The target was a bacterial PEGA domain-containing protein, with this sequence: MRIEITPKEPMHLRVRYNGKIIWDETLEPGKHDIEVEHPKTCGTAELSLVEDDDSEFPIASAEYGDCKCDGGHTA

The starting binder was an antibody Fv, a pair of heavy and light variable domains: VH: DVQLKQSGSSLVQPSQSLSVTCTVSGFSLTDYLVHWVRQSPGKGLEWLGVIKRDGGAKYNAAFISRLSITKDNSKSQVFFKMNSLQARDTAIYYCARIERYEESSGALAYWGQGTSVTVSS VL: DIQVTQTPSSLSASLGGKVTITCKTSQDIFYGMAWYQHKPGKGPRLLIHYNSNLAPGIPSRFSGSGSGRDYSFSISNLEPEDIATYYCLQYVRGRTFGGGTKLEIK

The target site comprised strands and neighbouring loops, including Arg14, Arg16, Gly19, Glu46 and the stretch from Asp52 to Pro58. Numbering is sequential along each chain, not an antibody scheme. All structures and binding changes were computed predictions, not measurements. The starting antibody, the first baseline, could not be placed reliably on the target.

The first step changed heavy leucine 33 to asparagine, lysine 58 to arginine and serine 104 to glutamate, plus light phenylalanine 30 to lysine. Here the replacements greatly raised predicted binding and became the baseline. Heavy Asn33 hydrogen-bonded to target Asp54 and the Asp52 backbone, as a leucine side chain cannot. Heavy Arg58 formed a salt bridge with target Asp53, and light Lys30 rested against target Pro58. Heavy Glu104 paired with target Arg14 and made a backbone hydrogen bond to Arg16, although it lay near the like-charged Asp24. Complementary polar chemistry probably helped, but no single replacement could be credited.

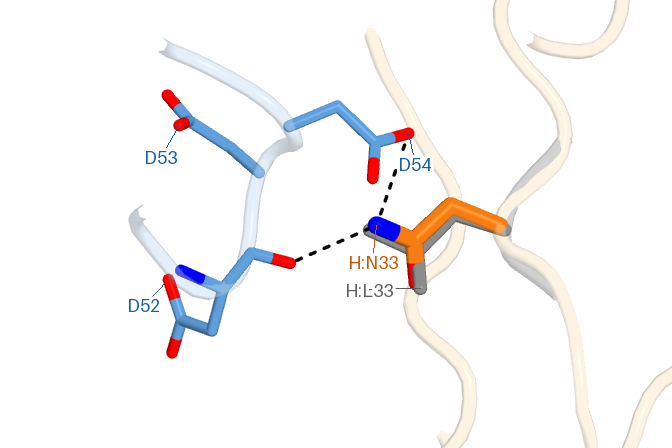
Heavy leucine 33 to asparagine, with the old side chain gray, the new one orange, and target Asp52, Asp53 and Asp54 blue. Throughout, dashed lines are the polar contacts of just the one model drawn; the text goes by what most predictions agree on, which may be fewer bonds.

The variant with light tyrosine 31 to arginine and asparagine 51 to leucine gave a predicted affinity gain and became the baseline. Light Tyr31 had only grazed target Glu46, whereas arginine formed a salt bridge with it. Light Tyr50 also gained a hydrogen bond to that glutamate, and light Arg95 one to the target's Asp53 backbone. Light position 51 made no lasting contact either way, so the arginine seemed the likelier contributor, though it was not tested alone.

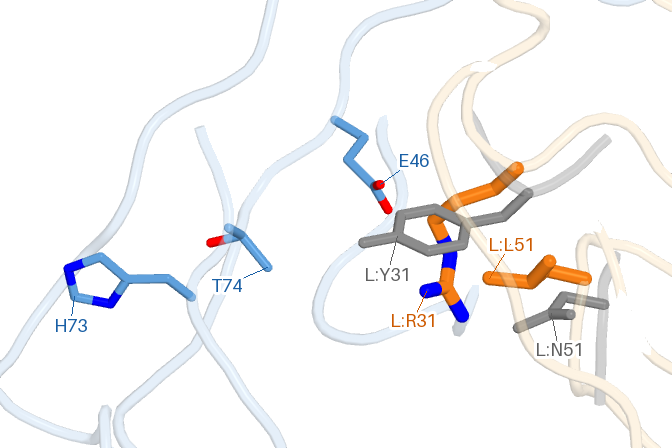
Light tyrosine 31 to arginine and asparagine 51 to leucine, with target Glu46, His73 and Thr74.

The binder with heavy lysine 52 to methionine and glutamate 104 to serine, plus light lysine 30 and arginine 31 both to phenylalanine, was a far weaker predicted hit than the baseline. It had no dependable pose. Heavy Lys52, heavy Glu104 and light Arg31 had formed salt bridges with target Asp52, Arg14 and Glu46, respectively, and removing those charges together plausibly explained the loss.

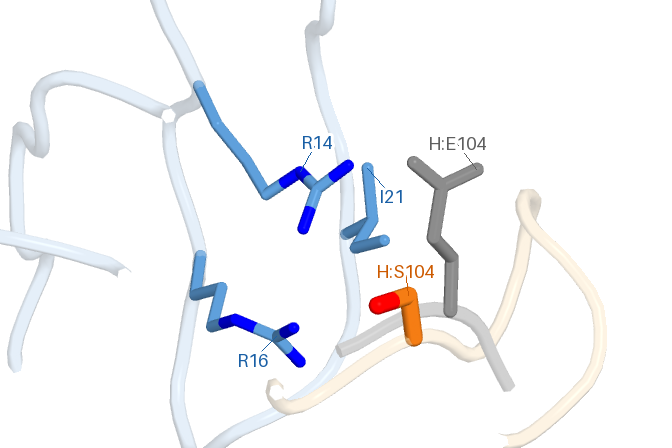
Heavy glutamate 104 to serine, with target Arg14, Arg16 and Ile21.

The next step changed heavy histidine 35 to phenylalanine, isoleucine 98 to valine, glutamate 104 to leucine and serine 105 to asparagine. Here predicted binding fell sharply, and the placement became uncertain. Heavy His35 had hydrogen-bonded to target Asp54 while heavy Ile98 leaned against it. Phenylalanine could not supply that bond, nor leucine the salt bridge to target Arg14, so several losses may have combined.

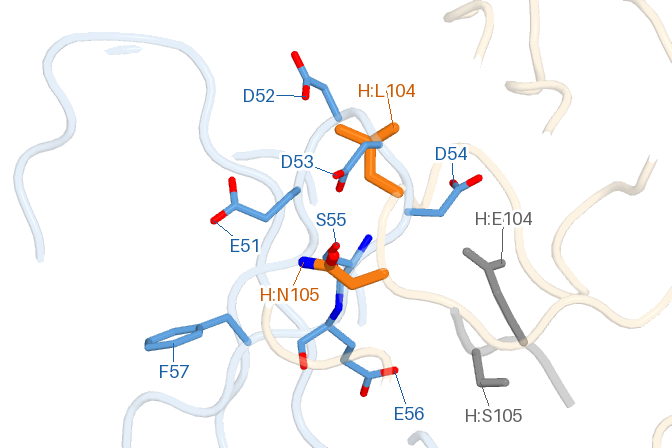
Heavy glutamate 104 to leucine and serine 105 to asparagine, overlaid on the earlier pose, with target Glu51 through Phe57.

Heavy lysine 52 to tyrosine, alone, led to a large predicted affinity loss. The lysine had paired with target Asp52, while tyrosine found no stable contact and the antibody sat differently. This suggested that the acidic loop needed a positive partner there.

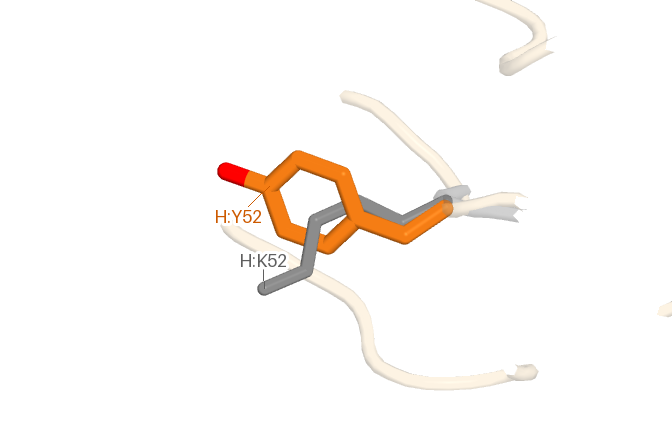
Heavy lysine 52 to tyrosine.

The binder with light arginine 93 to asparagine was a much weaker predicted hit than the baseline. Both residues merely brushed target Ser55, and light Arg31 even gained packing against target Glu46. The contacts did not explain this result.

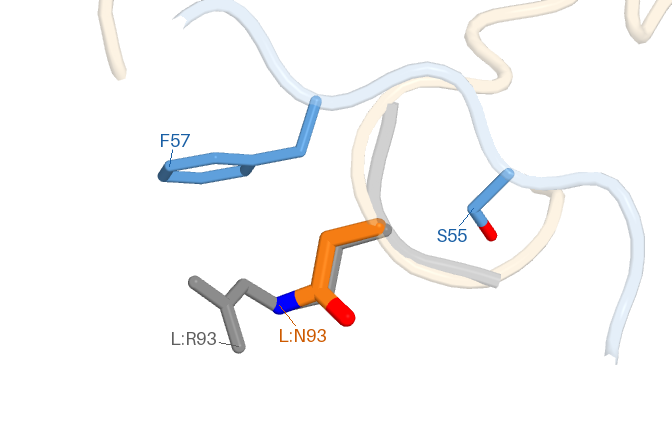
Light arginine 93 to asparagine, with target Ser55 and Phe57.

Another step combined heavy arginine 58 to threonine and glycine 106 to lysine with light tyrosine 50 to aspartate and valine 92 to phenylalanine. Here the replacements greatly lowered modelled binding. The pose changed, and none of the new residues held a contact. Heavy Arg58 had paired with target Asp53, light Val92 had touched target Pro58, and light Tyr50 had lain against target Arg16, Gly19 and Glu46. An aspartate facing Glu46 might have been repelled, but that effect was not isolated.

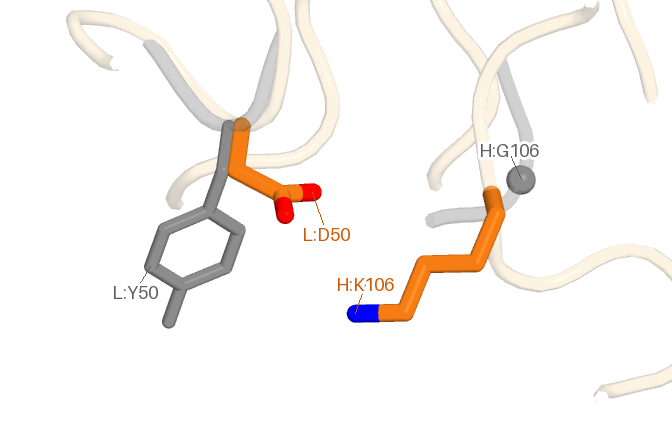
Light tyrosine 50 to aspartate and heavy glycine 106 to lysine.

The variant with heavy lysine 52 to histidine, arginine 58 to leucine and glutamate 104 to tyrosine, plus light lysine 30 to methionine, showed a steep loss of predicted affinity. No reliable pose emerged. The heavy replacements removed the charged partners of target Asp52, Asp53 and Arg14, again suggesting that salt bridges helped position the antibody.

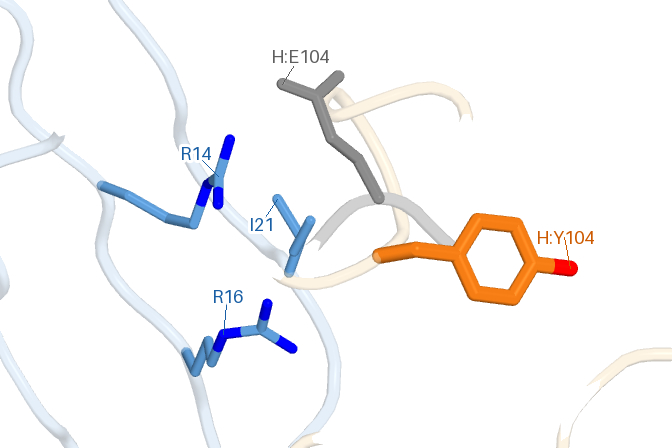
Heavy glutamate 104 to tyrosine, overlaid on the earlier pose, with target Arg14, Arg16 and Ile21.

The binder with heavy tyrosine 101 to leucine and serine 105 to histidine, plus light lysine 30 to methionine and asparagine 53 to aspartate, was predicted to be far weaker than the baseline. Its placement was unresolved. Both heavy residues had only skimmed the target, but light Lys30 had rested on target Pro58, and light Asn53 had hydrogen-bonded to the target's Gly19 backbone. Aspartate lacks asparagine's side-chain hydrogen-bond donor, which offered one possible cause among several.

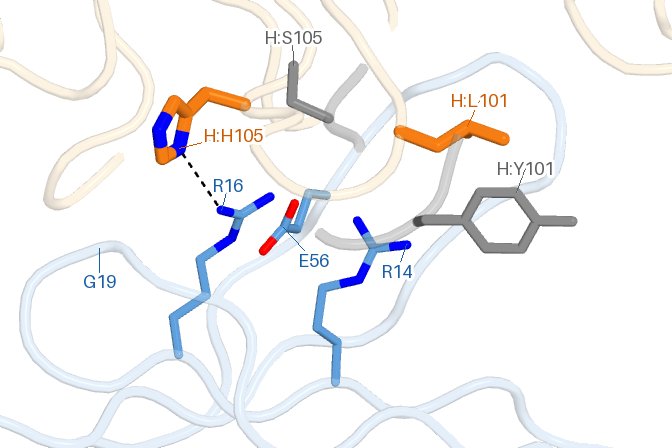
Heavy serine 105 to histidine and tyrosine 101 to leucine, with target Arg14, Arg16, Gly19 and Glu56.

Next came heavy glycine 106 to lysine with light arginine 31 to threonine, tyrosine 50 to leucine and tyrosine 91 to histidine. Here computed binding dropped greatly. Light Arg31 and Tyr50 had held target Glu46, and light Tyr91 had packed against target Glu56, with a hydrogen bond between their backbones. The pose shifted and these contacts vanished, as did those of the unchanged heavy Glu104 with target Arg14 and Arg16. The disruption thus reached beyond the replaced residues.

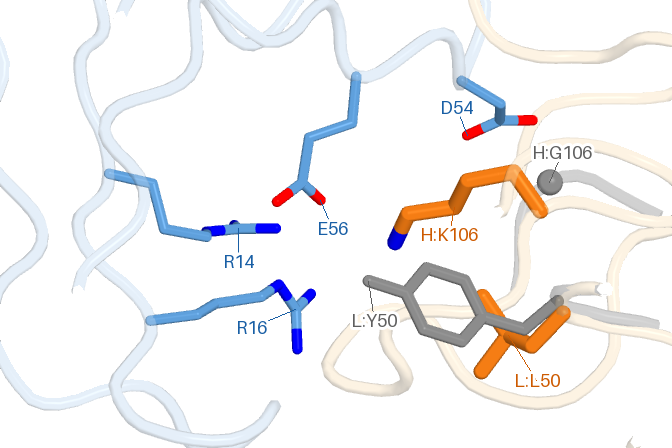
Light tyrosine 50 to leucine and heavy glycine 106 to lysine, with target Arg14, Arg16, Asp54 and Glu56.

The variant with light lysine 30 to histidine, tyrosine 91 to lysine, arginine 93 to histidine and glycine 94 to lysine gave a predicted affinity loss. Light Lys91 kept the backbone bond to target Glu56 but lost the ring's packing and brought positive charge near target Arg16, probably an unfavorable exchange. Light Gly94's backbone bond to target Ser55 disappeared, along with heavy Glu104's salt bridge and light Tyr50's hydrogen bond.

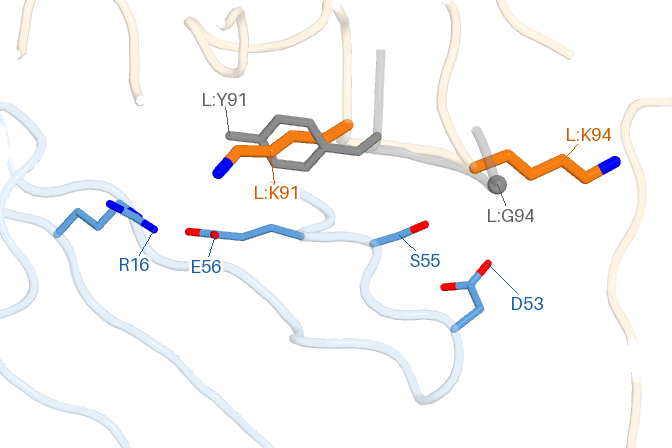
Light tyrosine 91 and glycine 94 each to lysine, with target Arg16, Asp53, Ser55 and Glu56.

The binder with light asparagine 53 to lysine was a far weaker predicted hit than the baseline. Lysine touched target Gly19 but lost the hydrogen bond to its backbone, and light Arg31 no longer paired with target Glu46. Together with the earlier aspartate variant, this suggested that a short, neutral amide suited the position better than either charge.

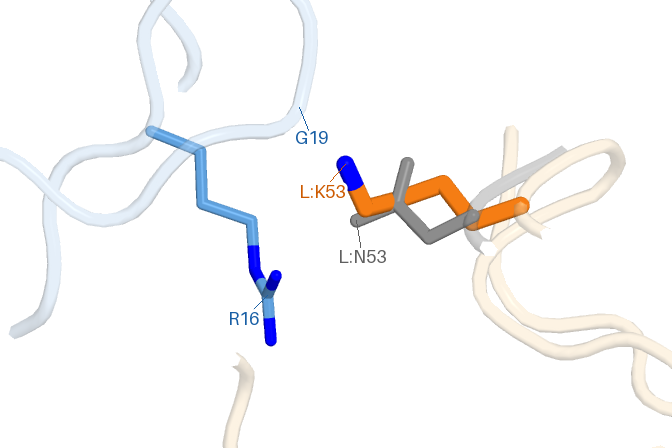
Light asparagine 53 to lysine, with target Arg16 and Gly19.

Changing light arginine 95 to isoleucine sharply lowered predicted binding. The arginine had hydrogen-bonded to the backbone of target Asp53 and Asp54, which a hydrocarbon side chain cannot do. The pose shifted and heavy Glu104 lost its hold on target Arg14 and Arg16, so light Arg95 probably steadied the wider interface.

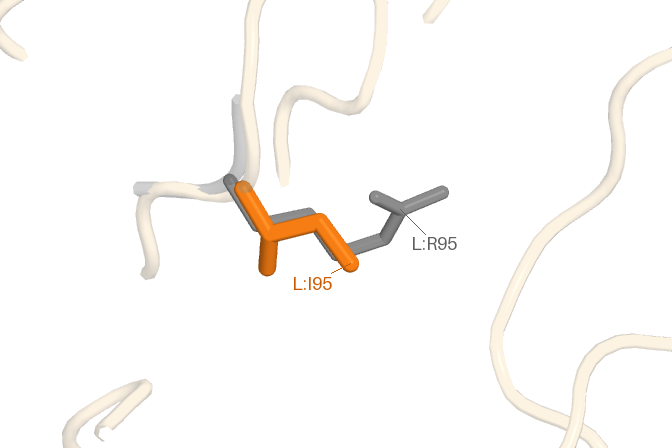
Light arginine 95 to isoleucine.

The variant with only light tyrosine 50 to leucine showed a large predicted affinity loss. Leucine still met target Arg16 but not Gly19 or Glu46, and the neighbouring bonds from light Arg31 and Asn53 also went. Tyrosine's broad ring and hydroxyl apparently organized this patch, consistent with both earlier steps that removed it.

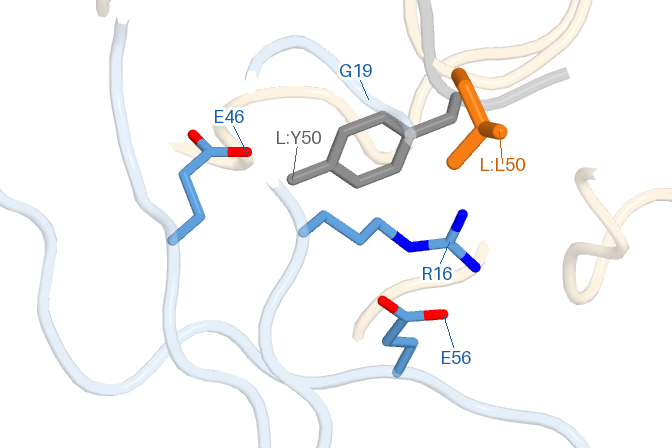
Light tyrosine 50 to leucine, with target Arg16, Gly19, Glu46 and Glu56.

The binder with heavy tyrosine 101 to glycine was a stronger predicted hit than the baseline and replaced it. Either residue made only glancing contact with target Ile21, so the contacts offered no explanation. Glycine's flexibility may have eased the shape of the third heavy-chain binding loop, which also carried Glu104.

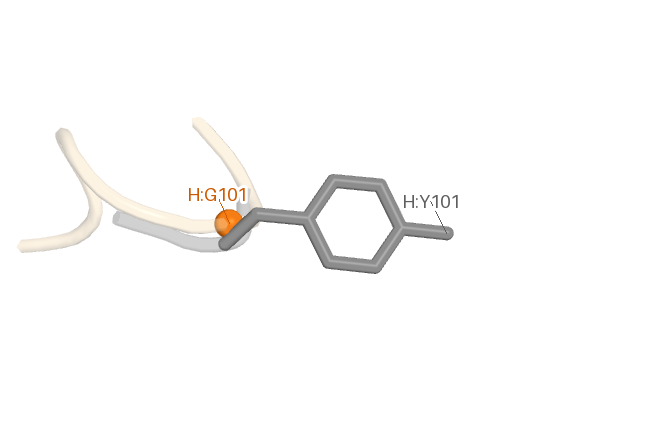
Heavy tyrosine 101 to glycine.

That design was the best overall, with far better predicted binding than the start. It carried heavy Asn33, Arg58, Gly101 and Glu104, and light Lys30, Arg31 and Leu51: VH: DVQLKQSGSSLVQPSQSLSVTCTVSGFSLTDYNVHWVRQSPGKGLEWLGVIKRDGGARYNAAFISRLSITKDNSKSQVFFKMNSLQARDTAIYYCARIERGEEESGALAYWGQGTSVTVSS VL: DIQVTQTPSSLSASLGGKVTITCKTSQDIKRGMAWYQHKPGKGPRLLIHYLSNLAPGIPSRFSGSGSGRDYSFSISNLEPEDIATYYCLQYVRGRTFGGGTKLEIK

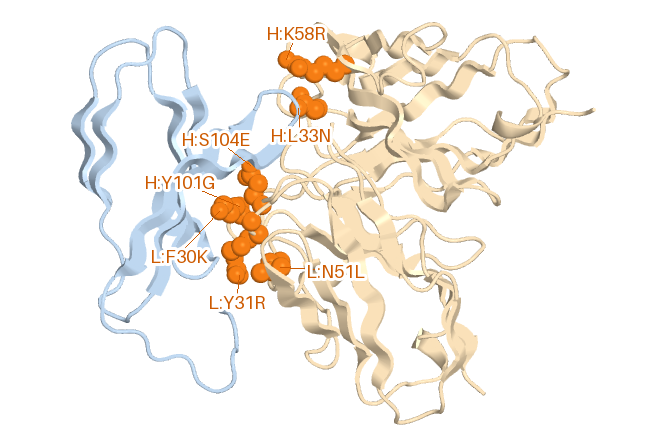
The whole final complex, with the target pale blue, the binder pale orange and side chains differing from the start as orange spheres.

The predictions favored positive charges and hydrogen-bond donors around target Asp52 to Asp54. Heavy Lys52 and light Arg95 had the clearest support, joined by heavy Asn33 and His35. Heavy Arg58 ended up touching target Asp53 without its earlier salt bridge. Target Arg14 suited an acidic partner at heavy 104, although that position was never varied alone. Around target Glu46 and Gly19, the favored light residues were a positive Arg31, an aromatic, hydrogen-bonding Tyr50 and a neutral Asn53. Light Tyr91 and Gly94 supplied backbone bonds to target Glu56 and Ser55, while light Lys30 and Val92 covered target Pro58.

The predictions also preferred glycine to tyrosine at heavy 101 and arginine to asparagine at light 93, despite little direct contact. They argued against exchanging the charged or hydrogen-bonding anchors for hydrophobic side chains, placing a charge at light 53 and, more tentatively, bringing a positive residue close to target Arg16.